The target is a DUF5839 family protein from Enterococcus, possibly one domain of it.

Target sequence: NLTNHKIQKNELLNKLYPENAIKAHFGDANHMYSWFIPKRFRGKINAGDQVKVLNRNSTDVVMITDIYVEDEDIIKYMKPVIKLVNKNKGTRGAS

Starting nanobody, numbered sequentially along the chain shown: QVQLQESGGGLVQAGGSLRLSCAASGNILRTYSTGWYRQAPGKEREFVAAILWVGQALYADSVKGRFTISRDNAKNTVYLQMNSLKPEDTAVYYCASGYRRYWGQGTQVTVSS

Computed backbone of the complex, before any changes:
Amino acid sequence: NLTNHKIQKNELLNKLYPENAIKAHFGDANHMYSWFIPKRFRGKINAGDQVKVLNRNSTDVVMITDIYVEDEDIIKYMKPVIKLVNKNKGTRGAS
Amino acid sequence: QVQLQESGGGLVQAGGSLRLSCAASGNILRTYSTGWYRQAPGKEREFVAAILWVGQALYADSVKGRFTISRDNAKNTVYLQMNSLKPEDTAVYYCASGYRRYWGQGTQVTVSS
Repeated sequence: NLTNHKIQKNELLNKLYPENAIKAHFGDANHMYSWFIPKRFRGKINAGDQVKVLNRNSTDVVMITDIYVEDEDIIKYMKPVIKLVNKNKGTRGAS
Repeated sequence: QVQLQESGGGLVQAGGSLRLSCAASGNILRTYSTGWYRQAPGKEREFVAAILWVGQALYADSVKGRFTISRDNAKNTVYLQMNSLKPEDTAVYYCASGYRRYWGQGTQVTVSS
């Protein structure tokens, strides 16, 4: 039935794309921060990509250096990636 | 064998300060985020603060501005500096790491009015 297919698909997606966090920097590259990856963006974000994130009272674009798996209890206290940025604006070649 | 050991708990008057330590074995602190949790009698364990493996600190709203988490990689230790303590902060405090696979045995913090 449809409900069982959705559950199986979600479990497979989590196994294929377990990375739920990014390590990234703002344009000056002096300091690293982390944001969580909402499920709608799982599998769509790679190191070298740019994404829009929440930064205090505004949104900013950051450059991703790593994606990784973070503790789900810690994820609850992290701010999210908000929007994917067009990959043709990336600074690196192939991803 | 991975071990986490808390220390620094005790009895303190409201408004006072304590510094908790979480000493770790191995390279846990450079590999995983490490967090502090607390549990008061009759309540569920709750998140207090974490230091991410990238070095960024995160805090529960109830402790922001009063507690500071930090890490000393050379001593393989995470600290929780607790200032402006309130009776509501009374609990057993635990450190955890490795996706909460590794826990210390806990240290009691009691804040008297």

Every statement about binding below is a prediction that rests on scoring a modelled interface; the structures are computed too, and nothing here is measured.

## Step 1: Tyr99Leu

The substitution is in CDR3. In the starting design, the baseline here, Tyr99 lies against the target's loop residues Val69, Glu70 and Asp71 and hydrogen-bonds to the backbone of Val69. Tyr99Leu is predicted to make binding no different, and the baseline stays. Leu99 keeps all three packing contacts but gives up the hydrogen bond. The retained packing probably offsets that loss.

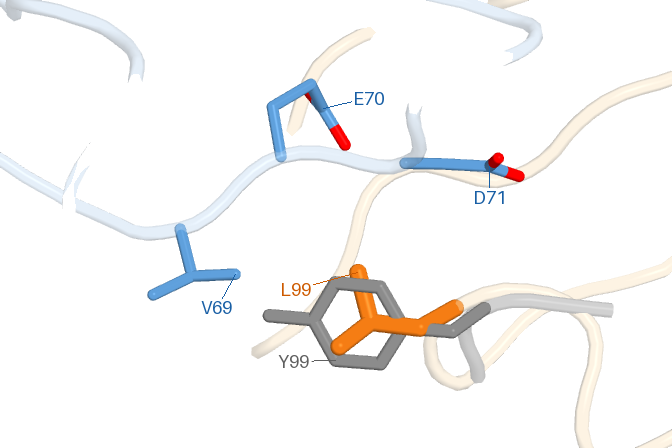
Close-up of Tyr99Leu beside target Val69, Glu70 and Asp71, with the old side chain gray, the new one orange and the target blue. Dashes in these pictures mark polar contacts in a single prediction; some don't hold up in repeat predictions, and the text doesn't count them.

## Step 2: Ser33Val + Leu52Val + Leu58Thr + Tyr99Trp

Ser33, in CDR1, hydrogen-bonds to target Glu70. In CDR2, Leu52 only grazes the target, while Leu58 rests on helix residue Tyr77. Tyr99 makes the contacts described in step 1. Introducing these four substitutions is predicted to lower binding to the target greatly, so the baseline stays. The model settles on no reliable placement, so new contacts cannot be read. Valine cannot replace serine's side-chain hydrogen bond, which may contribute, but the four effects are not separable.

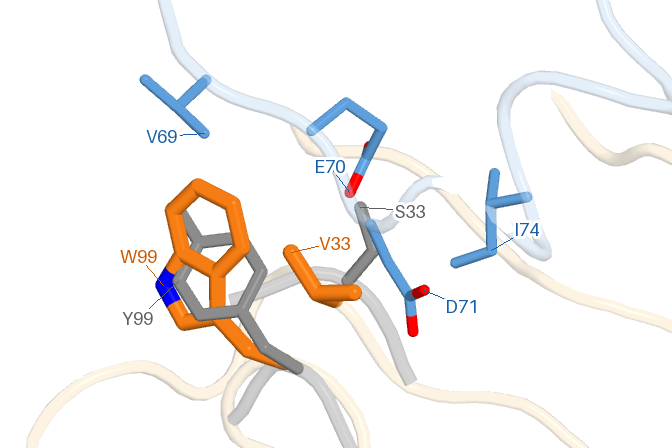
Close-up of Tyr99Trp and Ser33Val, laid onto the earlier design's pose, with target Val69, Glu70, Asp71 and Ile74.

## Step 3: Leu58Tyr + Tyr59Thr + Tyr99Leu + Arg100Lys

Leu58 rests on target Tyr77, which Tyr59 merely brushes. Tyr99 covers Val69, Glu70 and Asp71, and Arg100 in CDR3 forms salt bridges with Asp71 and Asp73. What this set produces, where the target is concerned, is predicted to be tighter binding, and it becomes the new baseline. Tyr58 now reaches Ile74 and Met78 as well as Tyr77. Lys100 keeps both salt bridges but packs only on Asp71, and Trp53 loses its contact with Tyr68. The broader contact of Tyr58 may help, though the gain belongs to the set.

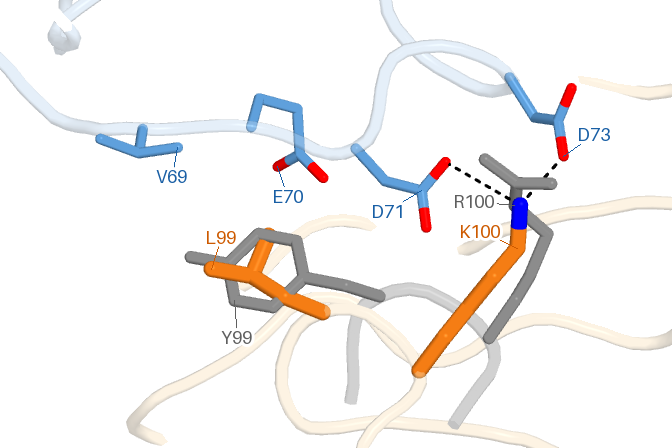
Close-up of Tyr99Leu and Arg100Lys with target Val69, Glu70, Asp71 and Asp73.

## Step 4: Val54Asn + Gln56Glu + Thr59Tyr + Leu99Tyr

In CDR2, Val54 packs against target Lys23, Met32 and Tyr33. Gln56 lies on Tyr33 and hydrogen-bonds to the backbone of Ser34. Thr59 skims Tyr77, and Leu99 covers Val69, Glu70 and Asp71. Together, these substitutions are predicted to make binding much weaker, and the baseline stays. Asn54 hydrogen-bonds to the backbone of Met32, Trp53 gains contacts with Met32 and Ser34, and the other three positions keep their contacts. The contacts therefore do not explain the drop.

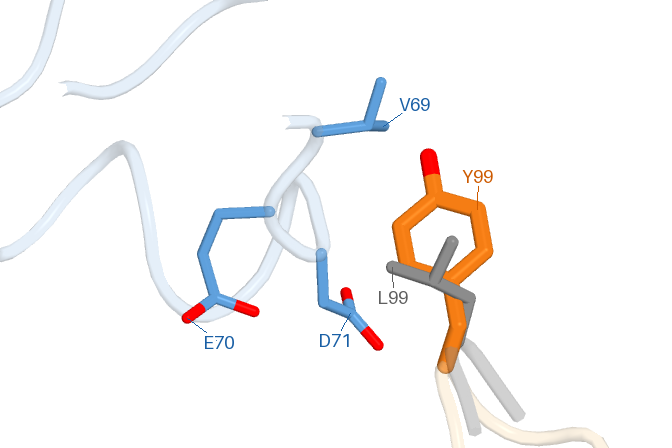
Close-up of Leu99Tyr with target Val69, Glu70 and Asp71.

## Step 5: Ser33Ala + Thr59Ile + Leu99Phe + Lys100Ser

Ser33 hydrogen-bonds to target Glu70, Thr59 skims Tyr77, Leu99 covers the Val69–Asp71 loop, and Lys100 bridges Asp71 and Asp73. Introducing this combination is predicted to lower binding to the target sharply; the baseline is unchanged. No dependable pose emerges. Serine carries no charge, so the salt bridges to the two aspartates cannot form, a likely part of the loss.

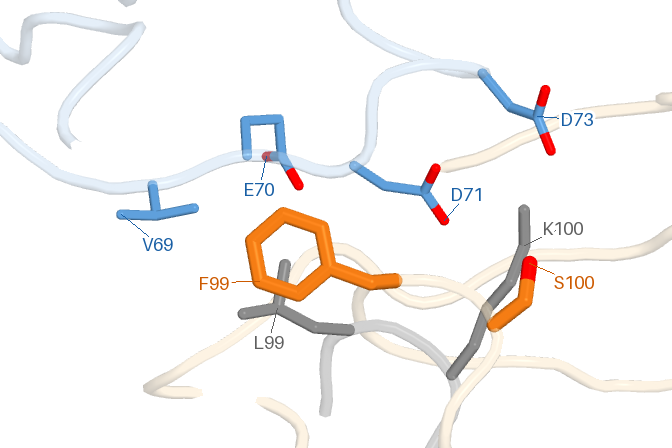
Close-up of Leu99Phe and Lys100Ser with target Val69, Glu70, Asp71 and Asp73.

## Step 6: Ser33Leu + Tyr58Ser + Thr59Val + Leu99Ile

Ser33 again bonds to target Glu70, while Tyr58 spreads over Ile74, Tyr77 and Met78. Thr59 and Leu99 have the contacts just described. What the four produce, where the target is concerned, is predicted to be far weaker binding, and the baseline stays. The modelled placement is too uncertain to list contacts. Serine is much smaller than tyrosine and has no aromatic ring, so lost coverage at position 58 is one plausible cause among several.

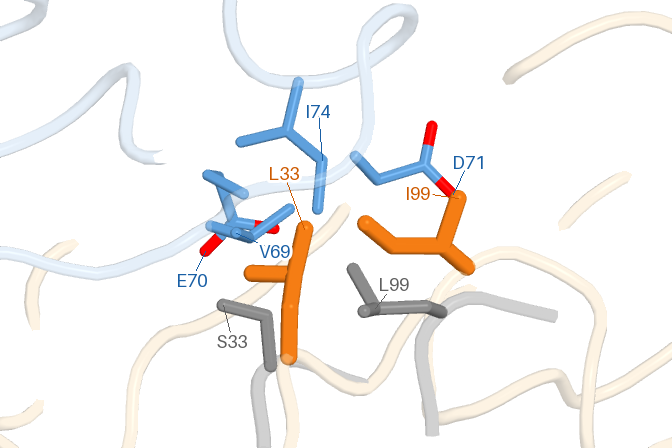
Close-up of Leu99Ile and Ser33Leu, laid onto the earlier design's pose, with target Val69, Glu70, Asp71 and Ile74.

## Step 7: Tyr58Arg

This substitution tests position 58 alone, where Tyr58 lies across target Ile74, Tyr77 and Met78. Tyr58Arg is predicted to make binding no different, and the baseline stays. Arg58 keeps Tyr77, adding a hydrogen bond to its backbone, but leaves Ile74 and Met78. Trp53 regains Tyr68. The new polar contact may compensate for the lost packing.

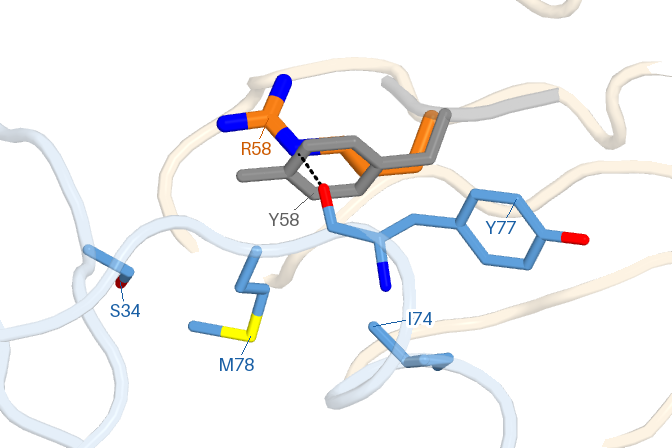
Close-up of Tyr58Arg with target Ser34, Ile74, Tyr77 and Met78.

## Step 8: Leu99Val

Leu99 lies on target Val69, Glu70 and Asp71. Introducing Leu99Val is predicted to leave binding to the target essentially intact, and the baseline stays. Val99 still touches Glu70 and Asp71 but not Val69, as might be expected of a shorter side chain. Framework residue Tyr37 gains a hydrogen bond to Asp71, which may make up the difference.

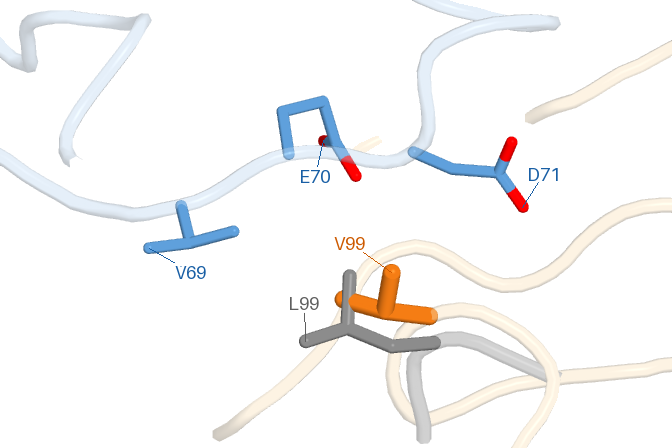
Close-up of Leu99Val with target Val69, Glu70 and Asp71.

## Step 9: Ser33Asn

Ser33 contributes a hydrogen bond to target Glu70. What Ser33Asn produces, where the target is concerned, is predicted to be much weaker binding, so the baseline stays. Yet Asn33 keeps that hydrogen bond and also packs on Glu70. The listed contacts do not account for the loss; asparagine's larger size may carry a cost they do not show.

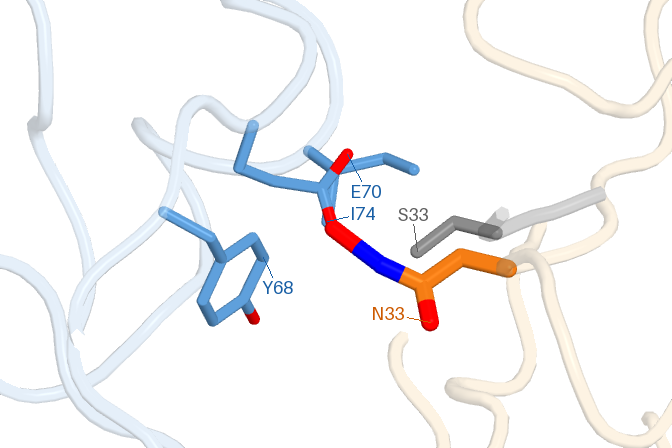
Close-up of Ser33Asn with target Tyr68, Glu70 and Ile74.

## Step 10: Val54Asn

Val54 packs on target Lys23, Met32 and Tyr33. On its own, Val54Asn is predicted to make binding stronger, and it becomes part of the new baseline. Asn54 exchanges that packing for a hydrogen bond to the backbone of Met32, while neighbouring Trp53 gains packing on Met32 and a hydrogen bond to Ser34. A polar side chain probably suits this strand-and-loop edge. The loss in step 4 therefore seems to lie with its other substitutions.

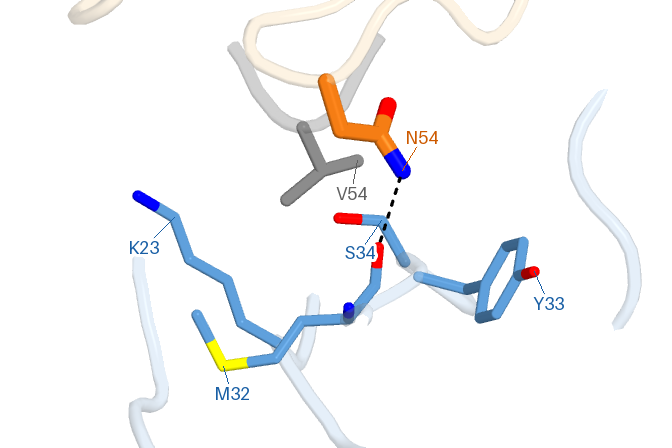
Close-up of Val54Asn with target Lys23, Met32, Tyr33 and Ser34.

## Step 11: Leu99Phe

Leu99 covers target Val69, Glu70 and Asp71. Introducing Leu99Phe is predicted to lower binding to the target, and the baseline stays. Phe99 retains all three contacts, but Phe47 loses Asp73 and Tyr58 loses Ile74. The bulkier aromatic ring may disturb its neighbours' fit.

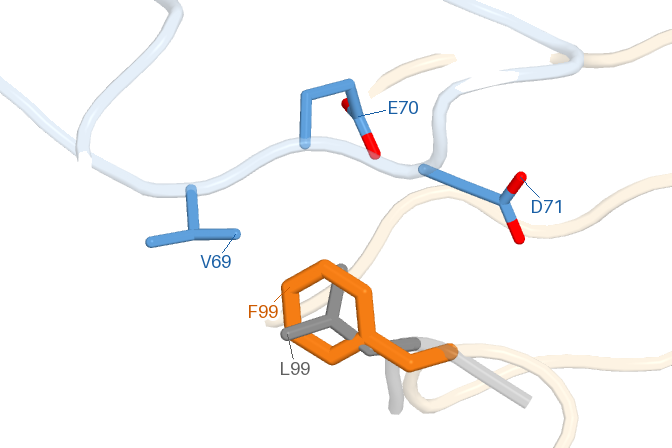
Close-up of Leu99Phe with target Val69, Glu70 and Asp71.

## Step 12: Ser33Thr + Ala50Val + Thr59Ser + Leu99Phe

Ser33 bonds to target Glu70, Ala50 in CDR2 packs on Ile74, Thr59 brushes Tyr77, and Leu99 covers the Val69–Asp71 loop. What this combination produces, where the target is concerned, is predicted to be far weaker binding; the baseline stays. The model finds no trustworthy arrangement. Leu99Phe is already unfavourable alone, and added bulk at positions 33 and 50 may worsen the fit, but the shares cannot be divided.

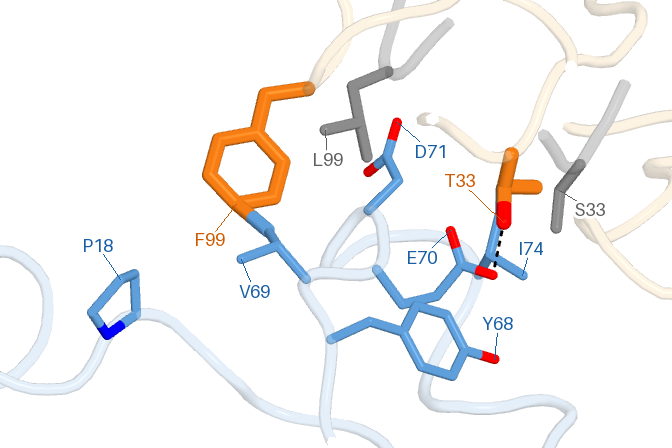
Close-up of Leu99Phe and Ser33Thr with target Pro18, Tyr68, Val69, Glu70, Asp71 and Ile74.

## Step 13: Leu29Phe + Ser33Gly + Leu52Ile

Leu29, in CDR1, has no steady target contact. Ser33 hydrogen-bonds to target Glu70, and Leu52 touches several residues only lightly. Together these substitutions are predicted to make binding stronger, and they enter the new baseline. Phe29 still has no steady contact, Gly33 only skims Glu70 and Ile74, and Phe47 loses Asp73. Ile52, however, now packs on Ile74, a match of nonpolar side chains that may help. No single substitution can claim the gain.

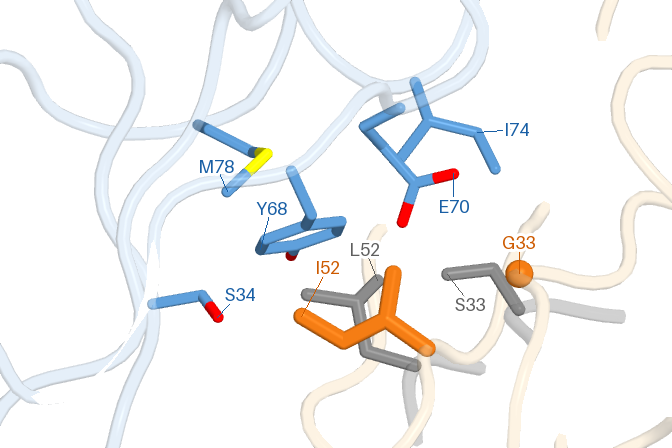
Close-up of Leu52Ile and Ser33Gly with target Ser34, Tyr68, Glu70, Ile74 and Met78.

## Step 14: Ile52Phe + Asn54Ala + Tyr58Phe + Leu99Ser

Ile52 packs on target Ile74, Asn54 bonds to the backbone of Met32, Tyr58 covers Ile74, Tyr77 and Met78, and Leu99 covers the Val69–Asp71 loop. Introducing all four is predicted to lower binding to the target greatly, so the baseline stays. Phe52 adds Ser34 and Met78, and Phe58 keeps its contacts. Ala54 meets only Tyr33, and Ser99 keeps just a hydrogen bond to the backbone of Val69. Trp53 loses Lys23, Met32 and Ser34, a loss that probably outweighs the scattered gains.

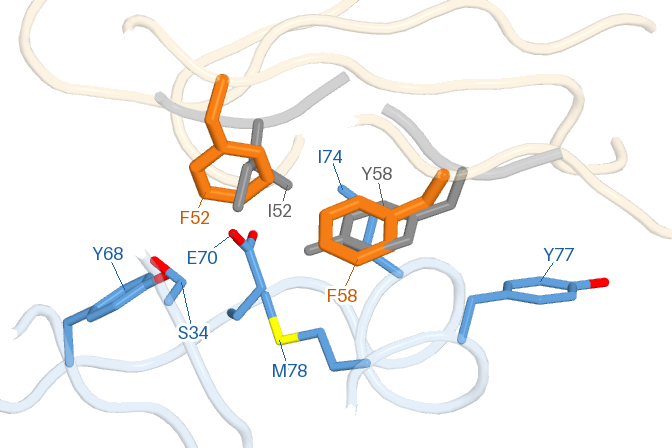
Close-up of Ile52Phe and Tyr58Phe with target Ser34, Tyr68, Glu70, Ile74, Tyr77 and Met78.

## Step 15: Thr34Gln + Thr59Val + Leu99Asn

Thr34 in CDR1 skims target Ile74, Thr59 skims Tyr77, and Leu99 packs on Val69, Glu70 and Asp71. What the three produce, where the target is concerned, is predicted to be much weaker binding, and the baseline stays. Gln34 has no steady contact, Val59 is little changed, and Asn99 packs only on Asp71. Lys100 also loses packing there, although Tyr37 gains a hydrogen bond to Asp73. Polar asparagine is probably a poorer packing partner than leucine.

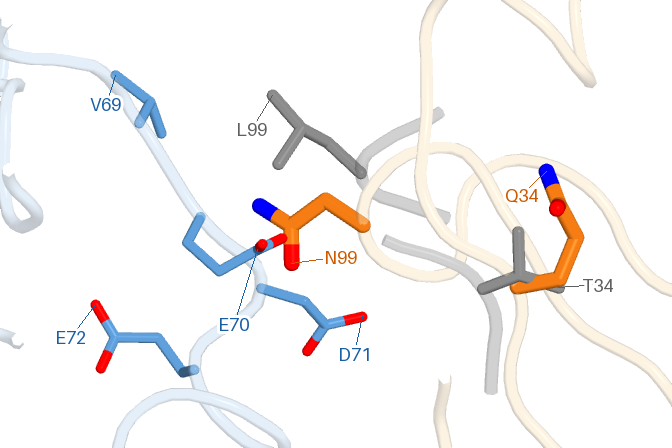
Close-up of Leu99Asn and Thr34Gln with target Val69, Glu70, Asp71 and Glu72.

## Step 16: Trp53Met

Trp53, in CDR2, packs on target Lys23, Met32 and Tyr68 and hydrogen-bonds to Ser34. Trp53Met is predicted to make binding much weaker, and the baseline stays. Met53 keeps Lys23 and Tyr68 but loses Met32 and the hydrogen bond, though Asn54 gains one to Ser34. Methionine lacks tryptophan's broad aromatic surface, a likely reason for the loss.

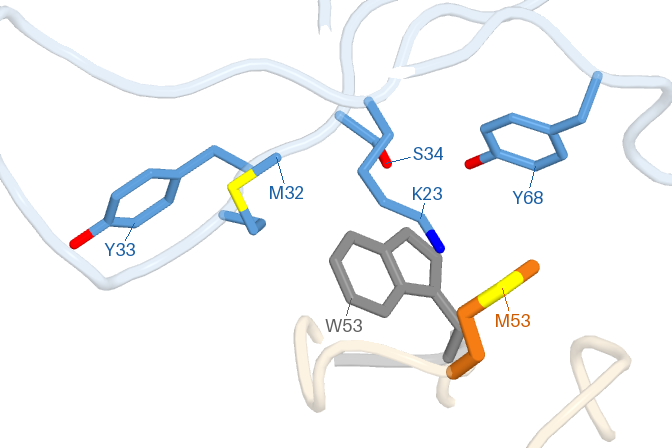
Close-up of Trp53Met with target Lys23, Met32, Tyr33, Ser34 and Tyr68.

## Step 17: Gly33Ala + Trp53Phe + Leu99Met

Gly33 grazes target Glu70 and Ile74, Trp53 has the contacts given in step 16, and Leu99 covers Val69, Glu70 and Asp71. Introducing these substitutions is predicted to lower binding to the target, so the baseline stays. Ala33 and Met99 preserve their contacts, whereas Phe53 loses Tyr68 and the hydrogen bond to Ser34. Phenylalanine's smaller, wholly nonpolar side chain may explain part of the decline.

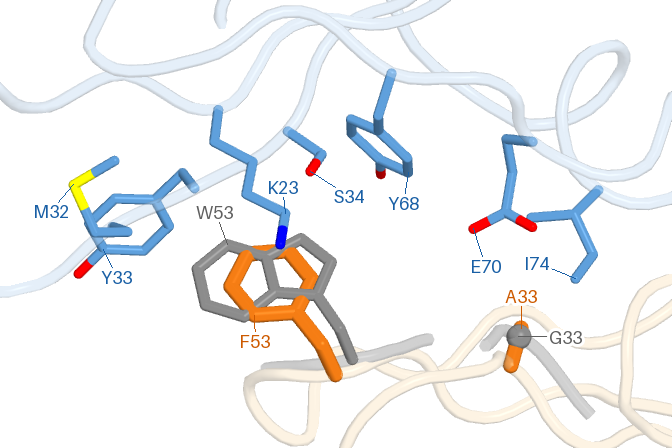
Close-up of Trp53Phe and Gly33Ala with target Lys23, Met32, Tyr33, Ser34, Tyr68, Glu70 and Ile74.

## Step 18: Ile52Leu + Gln56Glu + Leu99Tyr

Ile52 packs on target Ile74, Gln56 lies on Tyr33 and bonds to the backbone of Ser34, and Leu99 covers the Val69–Asp71 loop. What the trio produces, where the target is concerned, is predicted to be far weaker binding; the baseline stays. With no reliable pose, the contacts cannot show which substitution matters most.

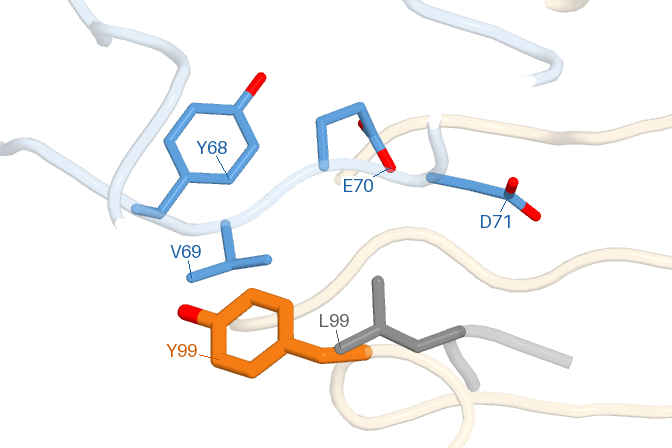
Close-up of Leu99Tyr with target Tyr68, Val69, Glu70 and Asp71.

## Step 19: Leu99Tyr

This substitution restores the starting residue at position 99, where Leu99 packs on target Val69, Glu70 and Asp71. Leu99Tyr is predicted to make binding weaker, and the baseline stays. Tyr99 keeps the same three contacts, so they do not explain the decline. Leucine and tyrosine are predicted to be equivalent in the starting design, which suggests that the preference depends on the surrounding substitutions.

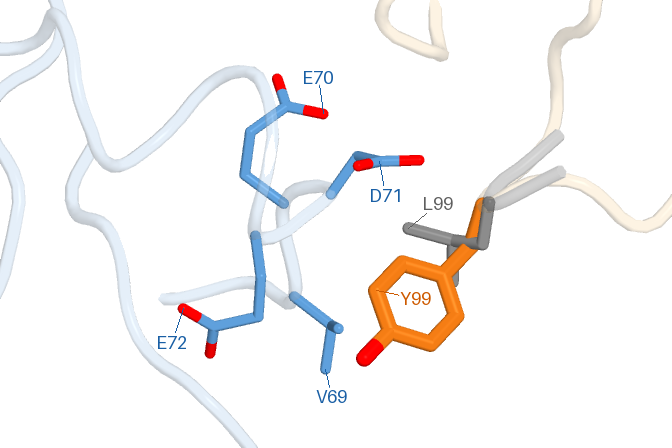
Close-up of Leu99Tyr with target Val69, Glu70, Asp71 and Glu72.

## The best design

The overall best is the baseline set at step 13, predicted to bind far more strongly than the starting nanobody. It carries Leu29Phe, Ser33Gly, Leu52Ile, Val54Asn, Leu58Tyr, Tyr59Thr, Tyr99Leu and Arg100Lys.

Final sequence: QVQLQESGGGLVQAGGSLRLSCAASGNIFRTYGTGWYRQAPGKEREFVAAIIWNGQAYTADSVKGRFTISRDNAKNTVYLQMNSLKPEDTAVYYCASGLKRYWGQGTQVTVSS

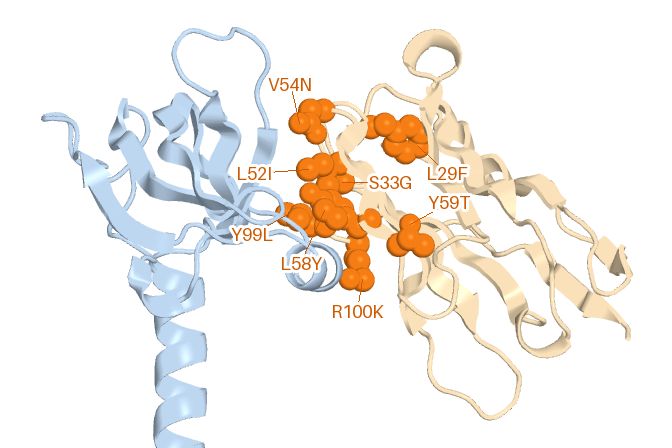
The whole final complex, with the target pale blue, the binder pale orange and the side chains that differ from the start shown as orange spheres.

## What this target wants from a binder

The predictions favor a CDR2 that combines aromatic, nonpolar and polar side chains. Position 53 has the clearest need: tryptophan spans Lys23, Met32 and Tyr68 and bonds to Ser34, and methionine alone is much worse. Asparagine at 54 is favored on its own merits. At 58, tyrosine covers the helix, but arginine performs about as well. Isoleucine at 52 suits Ile74, though its benefit is never isolated. Gln56 is best kept, since glutamate appears only in failing combinations, with its own effect unknown.

In CDR3, position 99 favors a modest nonpolar side chain: leucine and valine are nearly equal, while phenylalanine and, in the final design, tyrosine are predicted to be weaker. Position 100 should probably stay positively charged to meet Asp71 and Asp73; its only uncharged replacement fails, but in a group.

In CDR1, position 33 seems to favor a small residue. Glycine belongs to the best design, and asparagine alone is much worse despite keeping its bond to Glu70. Preserving a contact, then, does not guarantee preserving predicted binding.